# Substitutions in a minibinder against a flavodoxin-like protein

The target is a flavodoxin-like domain-containing protein from Chloroflexota.

Target sequence: MIRVFIFYDTRTGNTGQMARAVAEGANSVEGVEVVLKKVRGGPEKLADADAIIVGSPTRNAQPSRAIKRFLSTLSNVSLQNKVGTAFGSYGWSGEAVEIVKQNLAGLGVRVVDEGVRIKKRPDAEGLARCRELGQTVAQSCSPGHS

Starting binder sequence: MASLSIEDSRGKKSSLRFDDDPDAEEVIVSFLLARARSASSGDGLRVREVRRRRNTLFLFLVDPKTGASLNAVVEDKKRPAQAYQDSFLRLYQ

The predicted pose of the binder on its target:
Amino acid sequence: MIRVFIFYDTRTGNTGQMARAVAEGANSVEGVEVVLKKVRGGPEKLADADAIIVGSPTRNAQPSRAIKRFLSTLSNVSLQNKVGTAFGSYGWSGEAVEIVKQNLAGLGVRVVDEGVRIKKRPDAEGLARCRELGQTVAQSCSPGHS
Amino acid sequence: MASLSIEDSRGKKSSLRFDDDPDAEEVIVSFLLARARSASSGDGLRVREVRRRRNTLFLFLVDPKTGASLNAVVEDKKRPAQAYQDSFLRLYQ
């Protein structure tokens, strides 16, 4: 069973809508279990994760405070041999997706998708890109995990 | 904690799990609706059976023309199964 963990924060619901679409896309791949979690400040148990996808709105040219805090806790967990990427909505600029990808890569995650960033409310095309992101990440997992 | 588990008549299994997420009901219901609506190429799945036990909702849907089916189990220790049933049935046509 391939396990895809999706962590997100959302304030207006836009990034949450994206997270659901990412989960739908990942779940369409056979042999995949999706764990979808809104972040909550504490450490997370990721030993069983094959993939980690992180969603954040952009706030003041940064990921949200909750996502920054979540990422800071990941240094206590081995993320080597995991794949992943980022997604998120933005109102003005969309720096969170690239910042999160860089953080994940720095922790040893292989970034396998450019990510999706959407200005304001996702439309149908934007949600379709989120589903594709989920599929791509799930398909990039090896059979089983190392 | 809340979860959704789905198995269709082809044996495809999927699950979602949540930990202390106040939006879990909305997300679970939306995901279940999407799966139920996409599971049939014919006239669609019809609700065949609904069962509840404490914090667990069981749904069985079948397309009467093709025999395609979907079993879903929703568990939520903090929210009654009735809330999930009511939300799903209100939106599913």

Every structure and outcome here is a computer model's prediction, not a laboratory measurement.

## 1. S14G+E26V

Is S14G+E26V worth making in the binder? Probably not; binding is predicted to fall.

In the starting design, binder S14, on the second strand, hydrogen-bonds to target N27, while binder E26, on the first helix, grazes target R20. The mutant cannot be placed reliably on the target, so its contacts are unknown. Glycine removes the hydroxyl and may loosen the strand, but neither substitution is tested alone. The starting design remains the incumbent, the best so far.

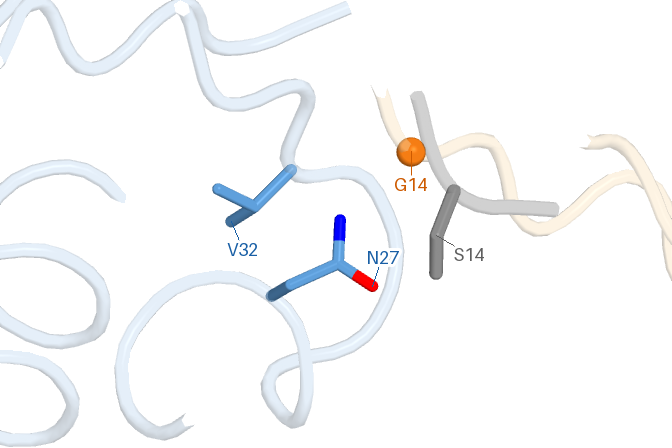
S14G near target N27 and V32, with the old side chain gray, the new one orange and target residues blue, as in all the close-ups. Dashes in these pictures mark polar contacts in a single prediction; the discussion ignores those that don't recur across predictions.

## 2. K12R+D20N

Does K12R+D20N bring about stronger binding than the incumbent's? Yes, stronger binding is predicted.

On the binder's second strand, R12 rests against target E30 just as lysine did. Binder loop residue D20 had no consistent contact, whereas N20 brushes target R40. Binder R35 also gains a hydrogen bond to target N27. That bond may help, but the gain cannot be assigned to either substitution. Both are carried forward.

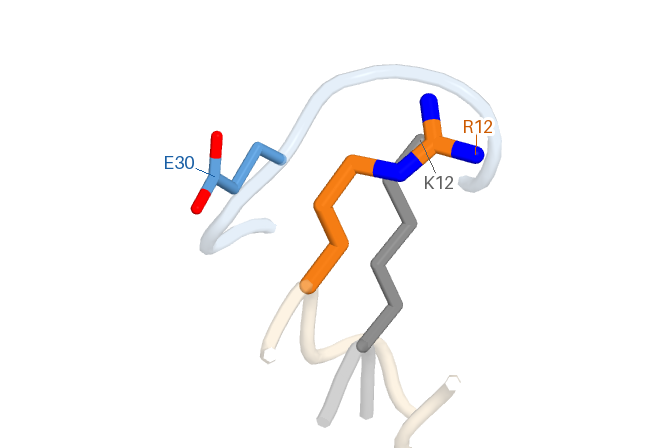
K12R beside target E30.

## 3. D19E

Does the D19E mutant lose affinity for the target? Yes, affinity is predicted to drop.

Binder D19, on the second strand, lies against target K37 and makes a backbone hydrogen bond with target L36. Glutamate forms a salt bridge with K37 but gives up the backbone bond. Elsewhere, binder K13 meets target M1, and binder E26 loses a salt bridge with target R20. The longer acid may fit less well here, despite its new charge pair. The incumbent stays.

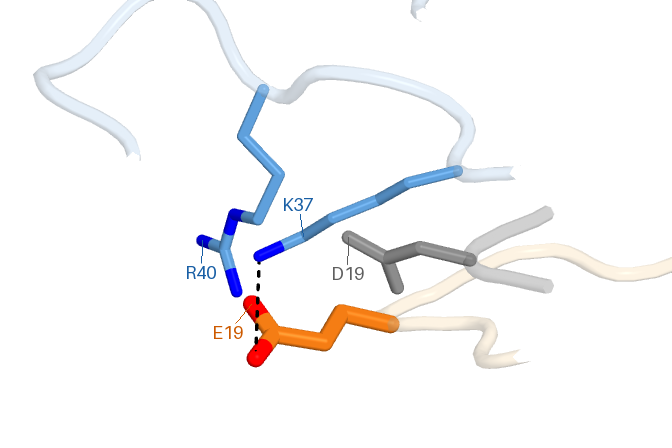
D19E with target K37 and R40, the old binder laid onto the new pose.

## 4. S15I+R17Y+D19R

Does S15I+R17Y+D19R disrupt association with the target? Yes, it is predicted to do so severely.

All three positions lie on the binder's second strand, whose backbone in the incumbent pairs with target V32, V34 and L36. The mutant yields no trustworthy arrangement. R17Y removes the charge that paired with target E33, and D19R puts a positive charge beside target K37. Repulsion there is plausible, though the effects cannot be separated. None is kept.

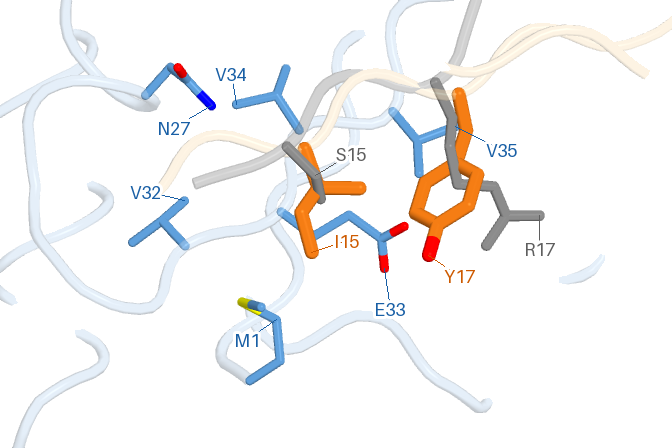
R17Y and S15I near target M1, N27, V32, E33, V34 and V35, the mutant laid onto the earlier design's pose.

## 5. S15K

What is the expected outcome of S15K? Probably improved binding.

Binder S15 hydrogen-bonds through its backbone to target N27, V32 and V34. Lysine preserves these bonds and lays its long side chain against target E33. That added contact, with a positive charge near an acid, probably explains the gain, although no salt bridge is seen. The gain comes even though binder F31 and R35 lose contacts with target N27. S15K joins the incumbent.

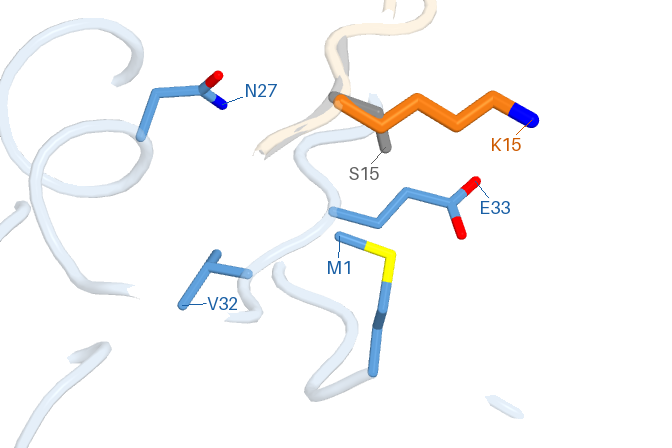
S15K with target M1, N27, V32 and E33.

## 6. M1L+S14T+D23E

Does M1L+S14T+D23E leave the binder's affinity intact? No, predicted affinity drops sharply.

Binder M1 rested against target K37, and binder loop residue D23 formed a salt bridge with target R20. Neither replacement holds a lasting contact. Binder T14 hydrogen-bonds to target N27, which serine only skimmed.

The binder also shifts. The backbone of its K13 now pairs with target V34 instead of G31, and that of its K15 moves to target L36. The strand seems to have slipped out of register, though which substitution drives this is unclear. The incumbent stands.

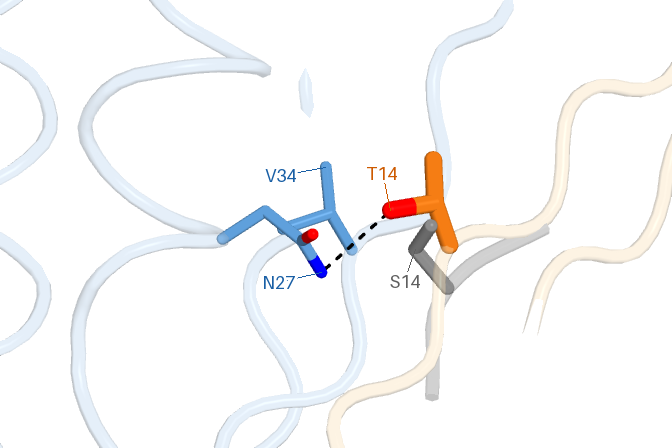
S14T with target N27 and V34, the old binder laid onto the new pose.

## 7. N20W

Is N20W worth making? Probably not; binding is predicted to fall steeply.

Binder N20, in the loop after the second strand, lightly touches target Y8 and K38. Tryptophan finds no stable partner. Losing such faint contacts does little to explain so large a drop, though a bulky ring may disturb a loop suited to a small polar residue. N20 is retained.

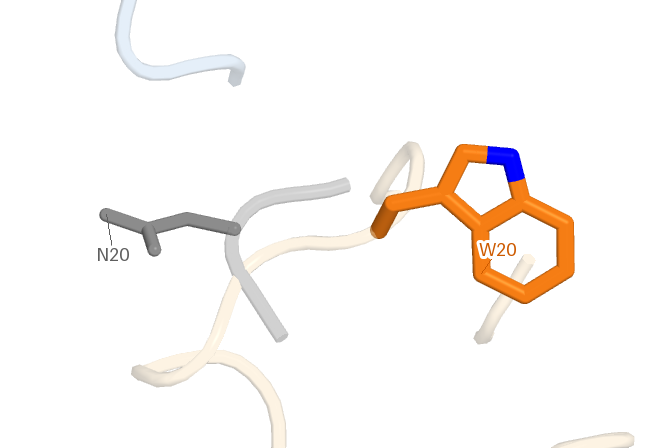
N20W, the old binder laid onto the new pose, with no target residue close enough to be drawn.

## 8. F18V

Does F18V bring about stronger binding than the incumbent's? Yes, the prediction is for stronger binding.

Binder F18, on the second strand, presses against target L36, which valine only just reaches. Its neighbors gain, however: binder D19 adds a backbone bond with target K38, while binder N20 hydrogen-bonds to the K38 backbone and settles against target R40. The smaller side chain probably lets this end of the strand draw closer to the target. F18V is carried forward.

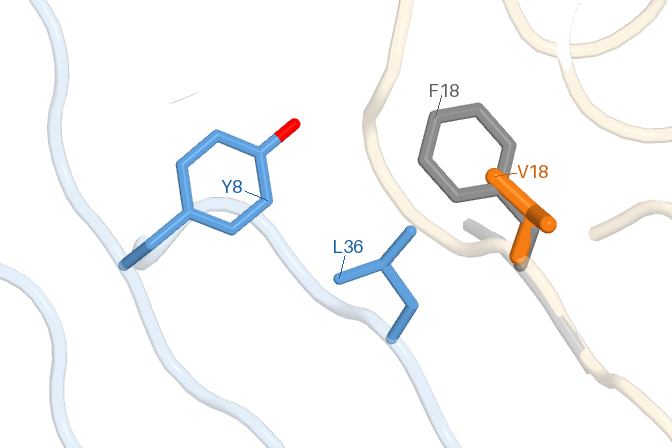
F18V with target Y8 and L36.

## 9. K15S+D19E

Does the K15S+D19E mutant lose affinity? Yes, a loss is predicted.

Returning binder position 15 to serine removes contacts with target M1 and E33 and the backbone bond with target V32. Binder D19 by now forms salt bridges with target K37 and R40, and glutamate keeps only the one with K37. Both substitutions may contribute, since serine and glutamate each fared worse in earlier single comparisons. The incumbent is unchanged.

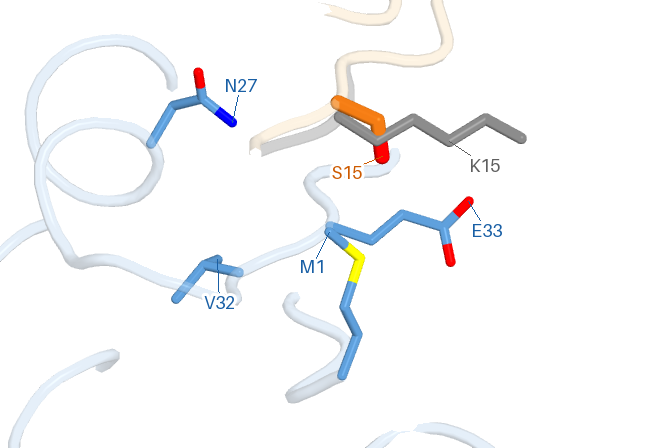
K15S with target M1, N27, V32 and E33.

## 10. K13Y+D19E

Does K13Y+D19E disrupt association with the target? Yes, association is predicted to weaken.

Binder K13, early in the second strand, makes a backbone bond with target G31. Tyrosine keeps it and leans on target M1, while binder K15 loses its own contact with M1. Binder E19 adds contact with target V35 but again lacks the salt bridge to target R40. The new nonpolar contacts apparently do not make up for the losses. Neither substitution is kept.

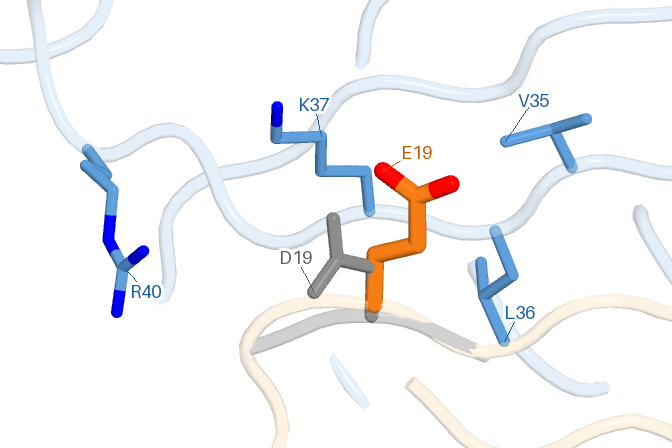
D19E with target V35, L36, K37 and R40.

## 11. K15Y+F31Y

What is the expected outcome of K15Y+F31Y? Probably greatly diminished binding.

Binder Y15 still lies against target E33 and pairs with target V34, but loses lysine's links to target M1, N27 and V32. On the binder's first helix, F31 covered target A23, E24 and N27; tyrosine leaves A23 and hydrogen-bonds to N27.

Binder K13 also loses its backbone bond with target G31, and the salt bridges from binder R17 to target E33 and binder D19 to target K37 disappear. The strand seems to loosen along its length, and either tyrosine could be responsible. The incumbent holds.

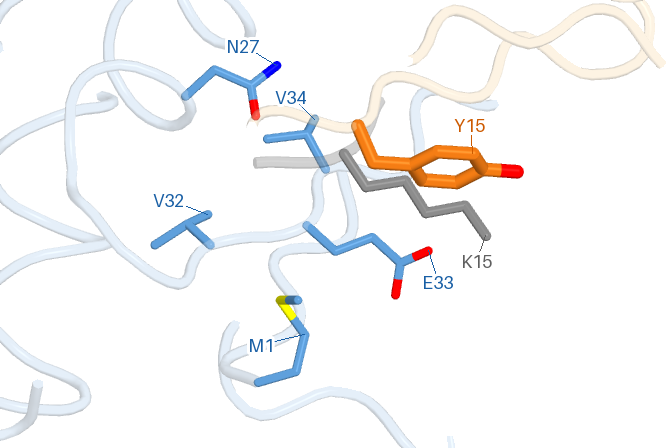
K15Y with target M1, N27, V32, E33 and V34.

## 12. R12K+D23H+F31A

Does R12K+D23H+F31A leave affinity intact? Affinity is actually predicted to increase.

Binder position 12 returns to lysine and still rests against target E30. Binder H23 replaces aspartate's salt bridge to target R20 with a hydrogen bond and close packing, which suits a polar ring beside arginine's flat end. Binder A31 gives up phenylalanine's coverage of the target helix and only grazes its N27, and binder K15 loses its backbone bond to that residue.

The contacts do not clearly explain the gain, but the large ring at binder position 31 appears dispensable in this combination. All three substitutions are carried forward.

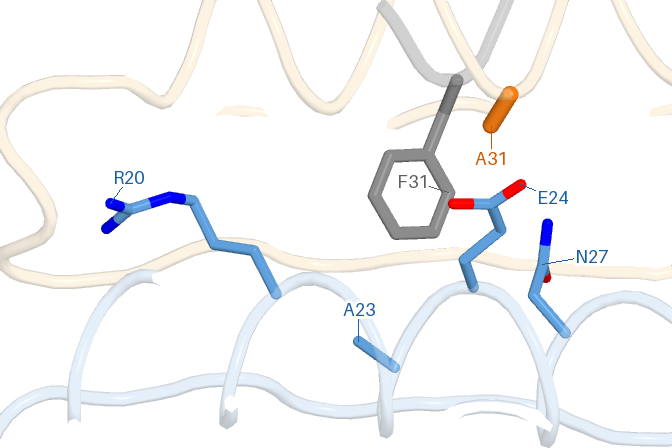
F31A with target R20, A23, E24 and N27.

## 13. V18Y

Is V18Y worth making? Probably not; a large fall in binding is predicted.

Where binder V18 scarcely met target L36, tyrosine packs against it and hydrogen-bonds to target Y8. Binder K15 also regains its bond to target N27. Yet binder D19 loses its backbone bond with target K38, and binder D21 and H23 lose their polar links to target R20. As with phenylalanine, a ring here seems to hold the strand's end and the following loop away from the target. V18 stays.

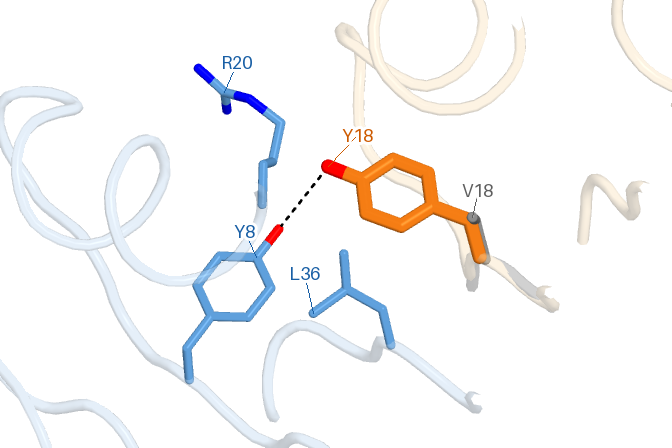
V18Y with target Y8, R20 and L36.

## 14. K13Y

Does K13Y alone bring about stronger binding than the incumbent's? No, predicted binding weakens greatly.

Binder Y13 again keeps the backbone bond with target G31 and adds contact with target M1. Farther away, binder D21 loses its salt bridge with target R20. These modest changes do not readily account for the size of the drop, but they suggest tyrosine also contributed to the decline in mutant 10. K13 is retained.

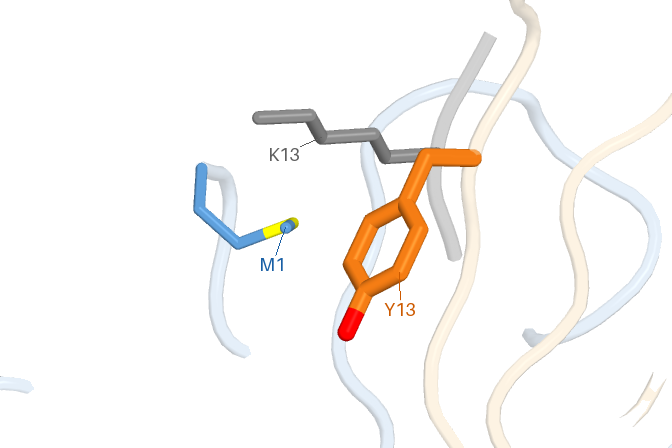
K13Y beside target M1.

## 15. K15P+L16M+P22A

Does the K15P+L16M+P22A mutant lose affinity? Yes, lower affinity is expected.

Binder P15 touches target M1 and E33 but loses the backbone bond with target V32, as expected of a residue with no amide hydrogen. Next along the strand, binder M16 keeps leucine's contact with target V34 and also reaches target N27. In the binder's loop, A22 nestles against target Y8 and L36, whereas proline only skimmed Y8.

Meanwhile, binder D19 and N20 lose their bonds to the backbone of target K38, and D19 loses its salt bridge with target K37. Weaker strand pairing probably outweighs the added packing, though no substitution is isolated. The incumbent remains.

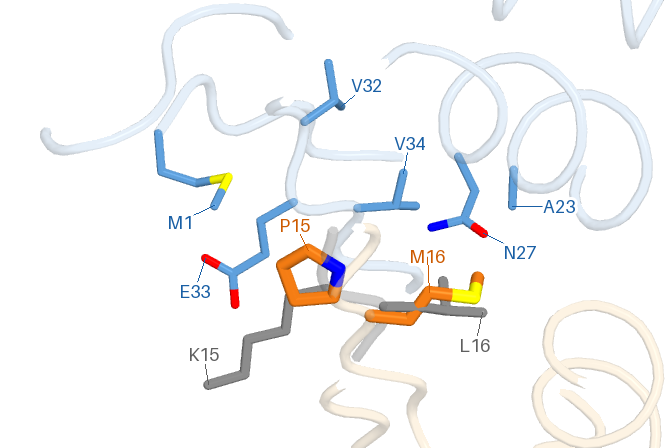
K15P and L16M with target M1, A23, N27, V32, E33 and V34.

## 16. D8N+R17W

Does D8N+R17W disrupt association with the target? No, it is predicted to promote association.

Binder D8, on the first strand, had no regular partner, whereas N8 hydrogen-bonds to target E30. Binder R10 gains a salt bridge with E30 too, perhaps because a nearby negative charge is gone.

Binder W17 trades arginine's salt bridge with target E33 for a hydrogen bond, spreads across target E33 and V35, and keeps the backbone bonds with target V34 and L36. Binder D21 gains packing against target R20, and binder R35 bonds to the backbone of target N27. Either substitution could supply the gain, and both are kept.

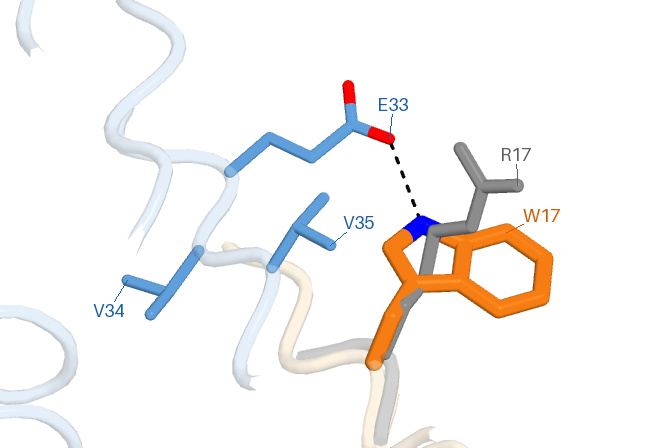
R17W with target E33, V34 and V35.

## The resulting design

Mutant 16 is the best overall, with a confidently modelled interface and far better predicted binding than the start. It carries D8N+S15K+R17W+F18V+D20N+D23H+F31A.

Final binder sequence: MASLSIENSRGKKSKLWVDNDPHAEEVIVSALLARARSASSGDGLRVREVRRRRNTLFLFLVDPKTGASLNAVVEDKKRPAQAYQDSFLRLYQ

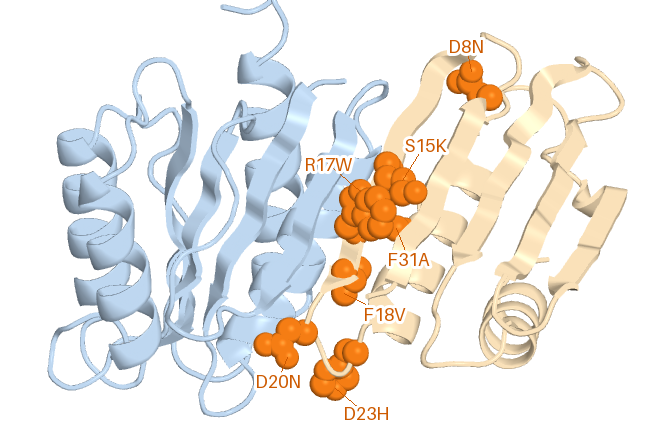
The whole final complex, with the target pale blue, the binder pale orange and side chains that differ from the start as orange spheres.

## What does this target want from a binder?

The predictions favor a strand that pairs its backbone with target G31 through K38, using binder positions 13, 15, 17 and 19. Along it, they favor lysine at 13, lysine at 15 beside target E33, leucine at 16 against target V34, a small valine at 18, and aspartate at 19 beside target K37. Position 17 accommodates arginine or tryptophan, both able to cover target V35 and bond to E33.

Around that strand, the best design meets target E30 with neutral or positive side chains at binder positions 8, 10 and 12. It uses a small polar N20 at target K38 and R40, and D21 and H23 at target R20. Several of these choices arrive in combinations, so their individual value is uncertain.

The predictions disfavor aromatic rings at binder position 18, tyrosine at 13, tryptophan at 20 and glutamate at 19. Glycine at 14, proline or tyrosine at 15 and arginine at 19 are also suspect, though seen only alongside other substitutions. Overall, the predictions favor keeping the strand in register and paired to its ends over adding a side-chain contact at the expense of that pairing.